# Substitutions in an antibody Fv against a bacterial DUF488 domain-containing protein

The target is a bacterial DUF488 domain-containing protein: MTVRIVRLGTPRAADEGLRVGTVRRPPRGVPKSEFASRDFYDVWYPALSPSPELVAQALHATDEKQWRAFVRHFRKEMAEPDASRTLDLLAALSHQTNFSVGCYCEDEARCHRSVLRELLAERGAVID

The starting Fv, numbered sequentially along each chain: VH: QVQLVQSGAEVKKPGSSVKVSCKASGGTSTHLLVHWVRQAPGQGLEWMGIIFSKYGAAYYNQRFKGRVTITADESTSTAYMELSSLRSEDTAVYYCARMDEYYDNLLVSHVWGQGTLVTVSS VL: DIVMTQTPLSLSVTPGQPASISCRSSQSVDDFYFFYGPHWYLQKPGQSPQLLIYETSNRASGVPDRFSGSGSGTDFTLKISRVEAEDVGVYYCMQFTKGLYTFGQGTKLEIK

This is the structural model for those sequences.
Amino acid sequence: MTVRIVRLGTPRAADEGLRVGTVRRPPRGVPKSEFASRDFYDVWYPALSPSPELVAQALHATDEKQWRAFVRHFRKEMAEPDASRTLDLLAALSHQTNFSVGCYCEDEARCHRSVLRELLAERGAVID
Amino acid sequence: QVQLVQSGAEVKKPGSSVKVSCKASGGTSTHLLVHWVRQAPGQGLEWMGIIFSKYGAAYYNQRFKGRVTITADESTSTAYMELSSLRSEDTAVYYCARMDEYYDNLLVSHVWGQGTLVTVSS
Amino acid sequence: DIVMTQTPLSLSVTPGQPASISCRSSQSVDDFYFFYGPHWYLQKPGQSPQLLIYETSNRASGVPDRFSGSGSGTDFTLKISRVEAEDVGVYYCMQFTKGLYTFGQGTKLEIK
């Protein structure tokens, strides 16, 4: 049993389980009835995504220093009780069932899903 | 209902600095997310930078290479743009513009100040 | 850097007739899920810019439905179905990509 960190919209692994969209906005130009069938996500969970202002800050980050500033601010947002407890829950569930979390960005290293990977690993998640 | 009121026109000498203010009123948020855009006479619009007051972060167009400083004072709901080492080609109208959370895209400027003419002449 | 190219740079239109303004980016601008394409502004003579269209095709509050936007990839269009005297001014497209906001050169619309 494991959690995967995926790019939304990419083909599913055969045993991926539930795909959780940890994104602020739904995919542009896609009807809601097609989110799952087009491999975006099965469940939308924006509480584990950056706030609107922090999304805008991430999009302005063009160098390593600016990106590291985004990571610090996002970790602070994810330290809020509801987000932190949800991460604890997901880390525990990764031992019991298969599922995935993800976001849209092409490059994981410049996407908040890289930070979610770290936060889940710190909590003892089984990560594929 | 949100309004942006800028400071008045200024005449400056080459090599000096100018600081333009932009006061927000009529909104509900204490945080300032404000762009600065300039327009030289007879020319188009040129983005200068943005401030995210919540995080104390400002981002700049590299064309200005450290000559521009954007700050904000949340207690007075005022953003500032300071341009240093002024040149004659910096003669322009300087606008502030604010995002509106209603549009769920904080990169969209929908409220603009009235503009501040800065004239740089010897 | 991304270059936003507007055509035409000047447009003279008989009142009641349609107008169309093109904005082309040097790279694709509609592949970003966080940034949904260019915005369109009108600057009337002696005024600050005002938002007309955001994220390619959404009309800003109070903008008449004779204004519409469309496009994808690198090619975007602002259309005015029936030009009125109050529509005179300079139209700009604007896009955010890679930490930079880039305006087109502007299209001046005049009444014939």

Every structure and outcome described here is a prediction, and none comes from experiment.

## Light F35L

Predicted affinity with light F35L, in CDR-L1, is essentially unaltered. The phenylalanine has no steady contact with the target, and the leucine only grazes target R28. Nearby, light Y33 loses target Y104 and light F34 loses target L59 and C105, at no evident cost. The starting design remains the parent, the design on which the next variant is built and against which it is judged.

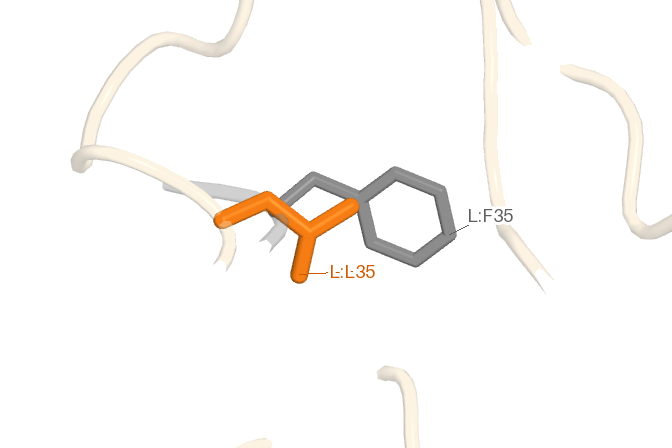
Light F35L, with the old side chain in gray and the new in orange; target residues, blue in other close-ups, are too distant to be drawn. Only one of the repeated predictions is pictured each time, with dashes for its possible hydrogen bonds; the discussion ignores those that don't recur across predictions.

## Light Y33E and F34D

In this model, light Y33E and F34D appear to leave the Fv no better or worse at binding. In the parent, these CDR-L1 rings both meet the target: light Y33 lies against target Y104, and light F34 against target V55, L59 and C105. The new glutamate rests on target L59, the aspartate finds no steady partner, and light Y36 loses its hydrogen bond to the backbone of target P26. The rings may contribute little, or the acids may compensate for their loss. The parent is kept.

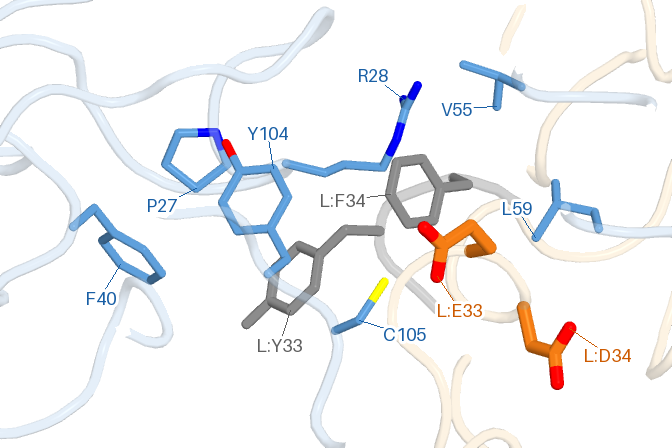
Light Y33E and F34D with nearby target residues, including V55, L59, Y104 and C105.

## Heavy S109F and light F32Y

The variant with heavy S109F and light F32Y should bind more tightly than the parent, according to the prediction. Heavy position 109, in CDR-H3, has no steady target contact with either side chain. In CDR-L1, light F32 has none either, whereas the tyrosine brushes target R28 and F40. Elsewhere, heavy F52 gains target E53, and light Y36 loses its hydrogen bond to the target P26 backbone. These small changes do not clearly explain the gain, and neither substitution can be credited alone. Both are carried forward.

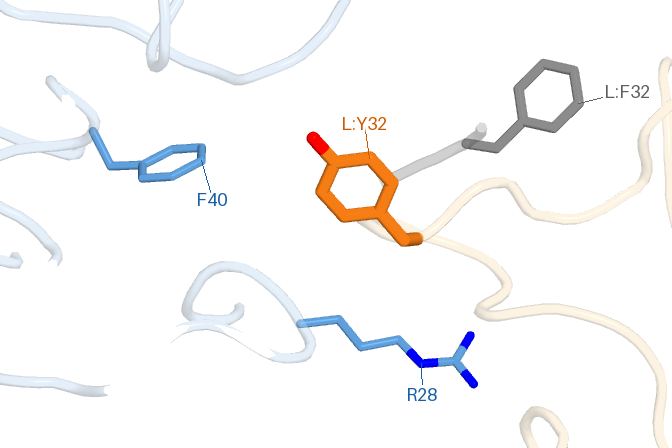
Light F32Y beside target R28 and F40, with the old binder superposed on the new pose.

## Light Y101A

Predicted affinity with light Y101A is compromised. This CDR-L3 tyrosine both lies against target H60 and hydrogen-bonds to it, and alanine does neither. Light F96 also loses target L59, and heavy F52 loses target E53. A histidine offers a flat ring and polar nitrogens, so a tyrosine, able to engage both, is probably a well-matched partner. The substitution is dropped.

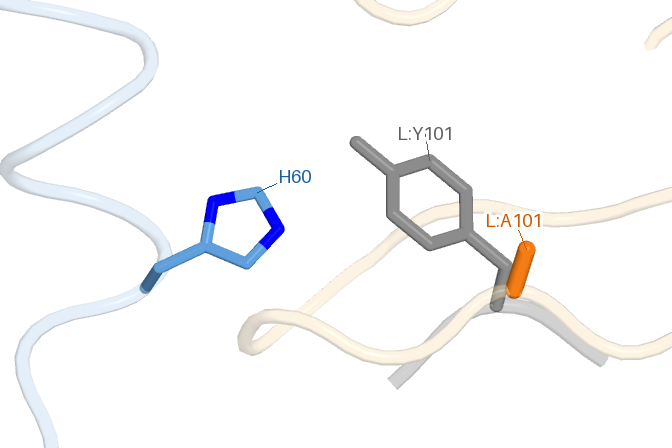
Light Y101A next to target H60.

## Heavy L106F

Heavy L106F, in CDR-H3, appears in the model to make the Fv a better binder. The leucine contacts target P52, E53 and A56 at the start of a helix, while the phenylalanine contacts just P52 and E53. The gain therefore comes with no new partner. A plausible reading is that a broad, rigid ring fits the proline and the aliphatic stem of the glutamate better than a branched chain does. This variant becomes the parent.

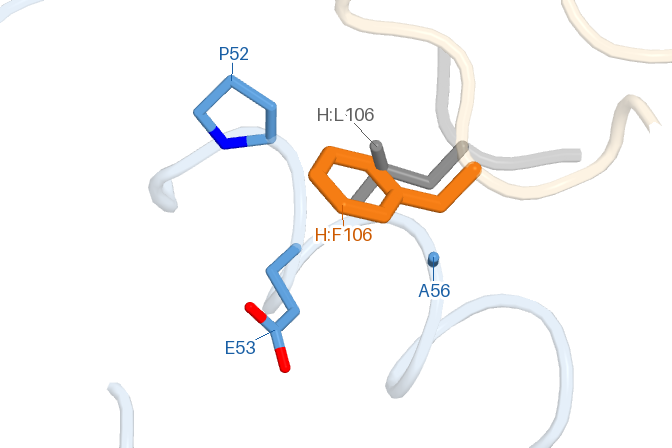
Heavy L106F with target P52, E53 and A56.

## Heavy Y55S and light T56Q

With heavy Y55S and light T56Q, the Fv is expected to bind far less tightly than the parent. Heavy Y55, in CDR-H2, spans target E53, L54, Q57 and H73, whereas serine only skims Q57 and H73. In CDR-L2, light T56 hydrogen-bonds to target R28, which the glutamine hardly reaches. Heavy L33 and K54 also lose target E53, although heavy H31 gains a hydrogen bond to it. Removing the ring is a likely cause, but the two substitutions are not separated. Neither is kept.

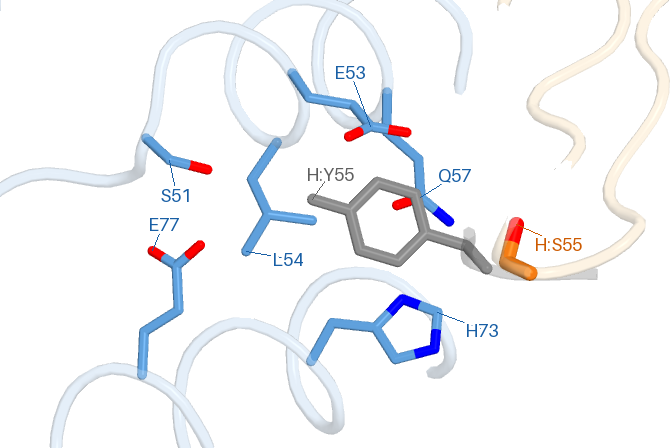
Heavy Y55S among target residues including E53, L54, Q57 and H73.

## Light Y33E and F34D on a later parent

Computed affinity with light Y33E and F34D is improved in this background. Here light F34 already lacks a steady contact, so aspartate, which also has none, sacrifices no packing. Light position 33 exchanges target Y104 for glancing contacts with target L59, C105 and E106.

The firmer gains are next door: light Y32 hydrogen-bonds to the backbone of target R28, and light F35 settles against target L59. The acids may help CDR-L1 sit in a way that suits its other residues. The new hydrogen bond involves a tyrosine absent from the starting design, which could explain why the same pair is neutral there. Both substitutions join the parent.

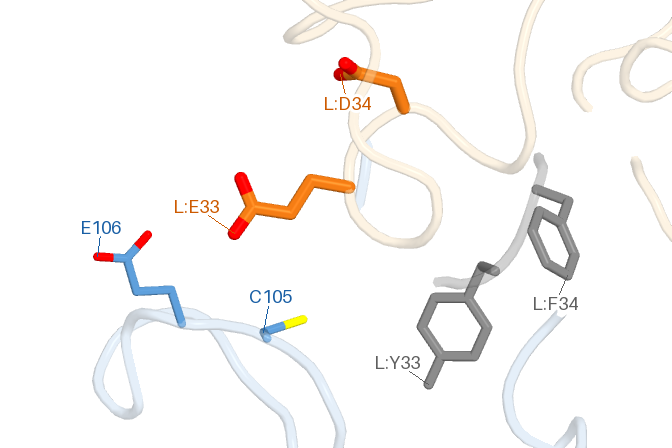
Light Y33E and F34D near target C105 and E106, with the old binder superposed on the new pose.

## Heavy Y55P and Y59W

In this model, heavy Y55P and Y59W, both in CDR-H2, leave the Fv far worse at binding. Proline retains target H73 but gives up E53, L54 and Q57. Tryptophan retains target H60 and Q66 but loses the tyrosine's packing and hydrogen bond with Q57. Proline may also distort the loop. The blame cannot be divided, although both variants lacking heavy Y55 fare badly, which suggests that its ring matters. The parent stands.

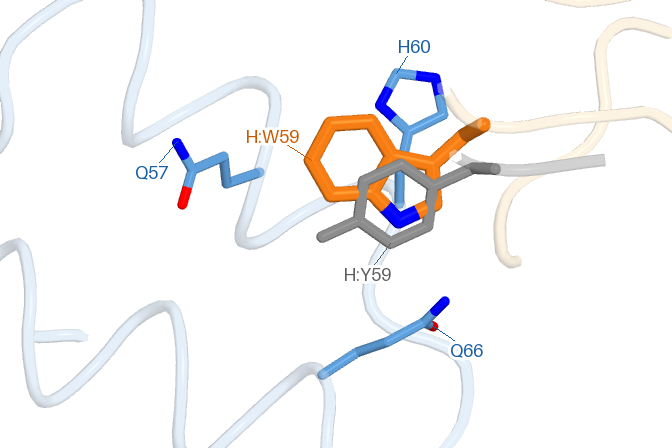
Heavy Y59W with target Q57, H60 and Q66.

## Heavy A57V and light D31P

The variant with heavy A57V and light D31P is predicted to bind less tightly than the parent. Heavy position 57, in CDR-H2, grazes target Q57 with either side chain. In CDR-L1, light D31 lies against target R28 and forms a salt bridge with it, while proline makes no steady contact. Light Y32 and Y36 also let go of that arginine, though light D34 and T56 pick it up. The contacts point to the proline as the likelier cause, without isolating it. The pair is discarded.

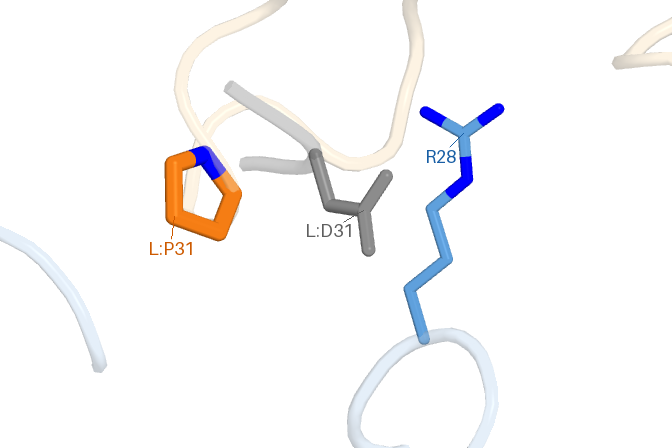
Light D31P beside target R28.

## Heavy F106L

Modelled affinity with the reversion heavy F106L is severely compromised. Leucine touches the same target residues as phenylalanine, P52 and E53, so the difference presumably lies in the quality of the fit. Heavy D104 leaves target P52 and gains a salt bridge to target R24, while light D31 and Y32 lose their polar links to target R28. The exchange favors the ring in both directions, and the parent keeps heavy F106.

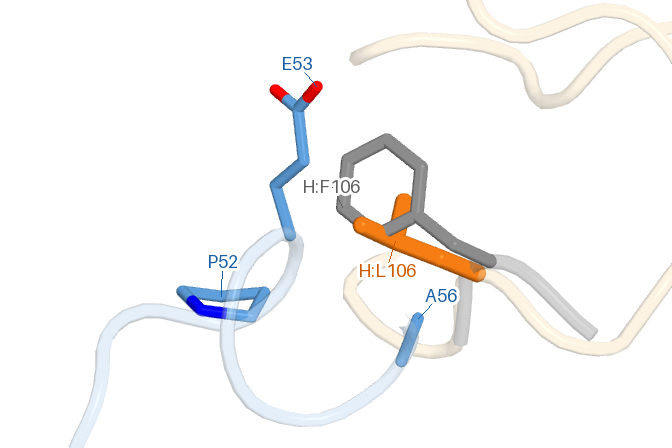
Heavy F106L with target P52, E53 and A56.

## Light Y101A on a later parent

Light Y101A appears, in the model, to leave this parent far worse at binding. The packing and hydrogen bond with target H60 disappear again. This time light D31 and Y32 also lose their hold on target R28, and new bonds from heavy D104 to target R24 do not make up the deficit. The larger penalty may reflect this disturbance of CDR-L1. The tyrosine stays.

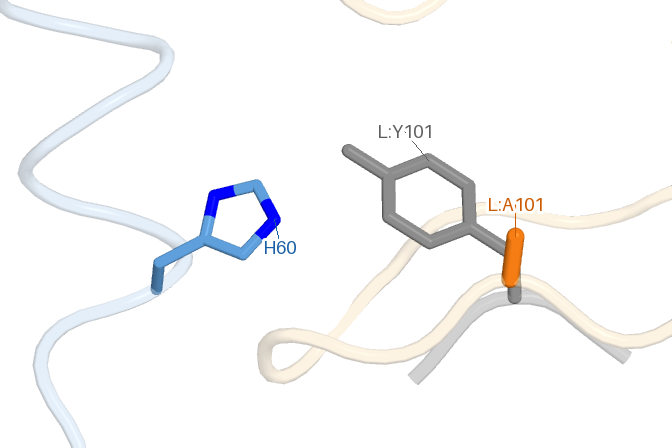
Light Y101A and target H60.

## Heavy F52I

With heavy F52I, the modelled Fv should bind much less tightly than the parent. This CDR-H2 phenylalanine lies along a helix face, over target E53, A56, Q57 and H60. Isoleucine keeps the others but falls short of H60. Heavy Y55 and Y59 also lose interactions with target Q57, while heavy K54 and Y55 gain polar bonds to target E77. Hydrophobicity alone seems insufficient at a site that suits a ring's reach and flatness. The parent is unchanged.

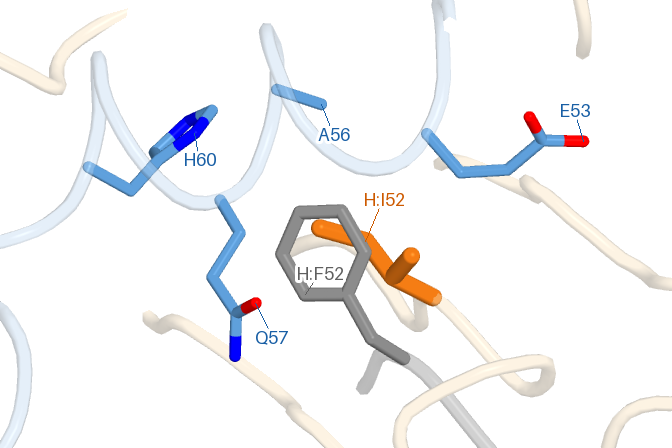
Heavy F52I against target E53, A56, Q57 and H60.

## Heavy F52I and light Y32F

Predicted affinity with heavy F52I and light Y32F is greatly reduced. The isoleucine again misses target H60. Light Y32 rests on target P27 and Y104 and hydrogen-bonds to the R28 backbone; phenylalanine, lacking the hydroxyl, keeps only Y104. Since heavy F52I is very costly alone, any added cost of light Y32F cannot be judged. Neither is adopted.

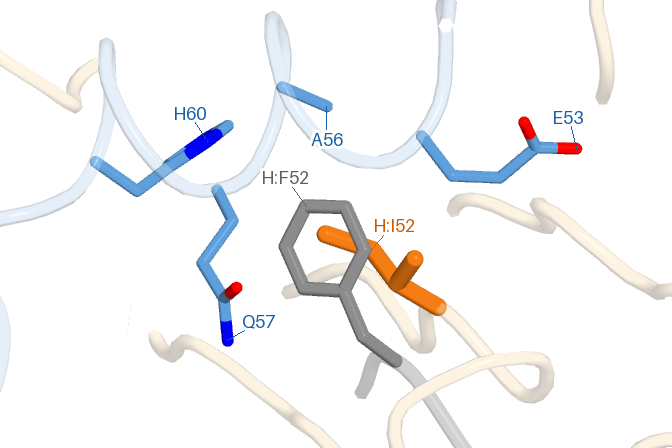
Heavy F52I in the double variant, with target E53, A56, Q57 and H60.

## Light Y32H

In this model, light Y32H appears to make the Fv a poorer binder. Histidine has a main-chain hydrogen bond with target R28 but lacks the tyrosine's packing against target P27 and Y104. Light D31 also loses its salt bridge to target R28, and light F35 loses target R25. The smaller, more polar ring probably supports this arrangement of CDR-L1 less well. Light Y32 is retained.

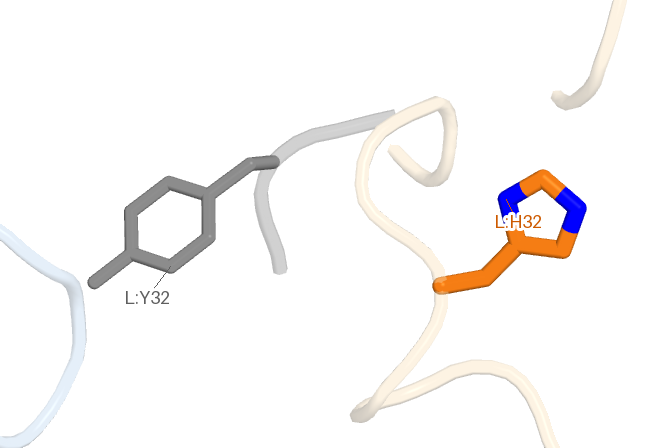
Light Y32H, with the old binder superposed on the new pose and no target residue near enough to draw.

## Heavy F52N

The variant with heavy F52N is expected to bind far more weakly than the parent. The model cannot place it reliably on the target, so no contacts can be assigned to the asparagine. By inference, a short polar side chain cannot cover target E53, A56, Q57 and H60 as the ring does, in keeping with the isoleucine result. The substitution is not carried forward.

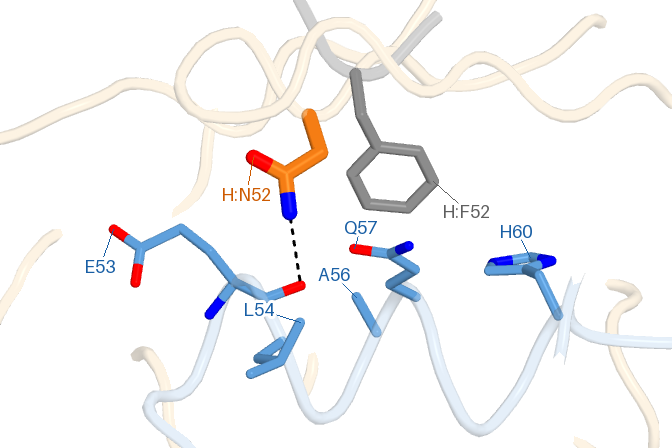
Heavy F52N with target E53, L54, A56, Q57 and H60.

## The final design

The best design carries heavy L106F and S109F with light F32Y, Y33E and F34D, and is predicted to bind far better than the starting Fv, with a confidently modelled interface.

Its sequence: VH: QVQLVQSGAEVKKPGSSVKVSCKASGGTSTHLLVHWVRQAPGQGLEWMGIIFSKYGAAYYNQRFKGRVTITADESTSTAYMELSSLRSEDTAVYYCARMDEYYDNFLVFHVWGQGTLVTVSS VL: DIVMTQTPLSLSVTPGQPASISCRSSQSVDDYEDFYGPHWYLQKPGQSPQLLIYETSNRASGVPDRFSGSGSGTDFTLKISRVEAEDVGVYYCMQFTKGLYTFGQGTKLEIK

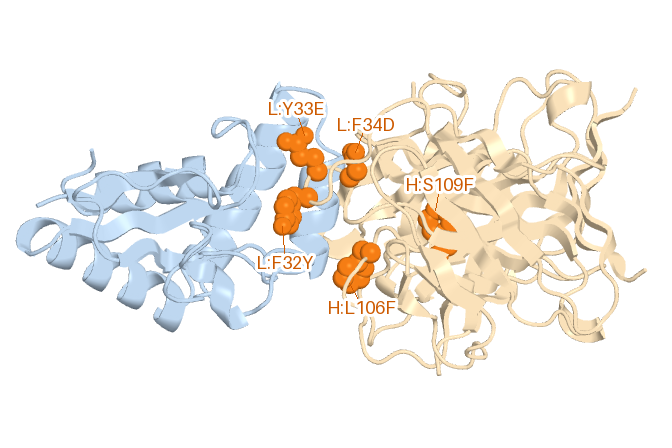
The final complex, with the target in pale blue, the binder in pale orange and side chains that differ from the start as orange spheres.

## What the target wants from a binder

The predictions favor aromatic side chains along the helical stretch from target P52 to H60. The clearest cases are phenylalanine at heavy 106 over target P52 and E53, phenylalanine at heavy 52 reaching to target H60, and tyrosine at light 101 packing against and hydrogen-bonding to that histidine. Heavy Y55 and Y59 extend this surface around target Q57, though the evidence for them comes from paired substitutions.

At the target loop bearing R25 and R28, the predictions favor acids together with a hydrogen-bonding ring. Light D31 pairs with target R28, heavy D104 and light E55 pair with target R25, and tyrosine at light 32 outperforms histidine. Acids at light 33 and 34 help as a pair, apparently indirectly and only in the later background. Heavy F109 has no demonstrated role of its own.

The changes to avoid, on these predictions, are smaller or aliphatic replacements for the helix-facing rings and, more tentatively, proline at heavy 55 or light 31. New polar contacts with target R24 or E77 do not rescue variants that give up those rings.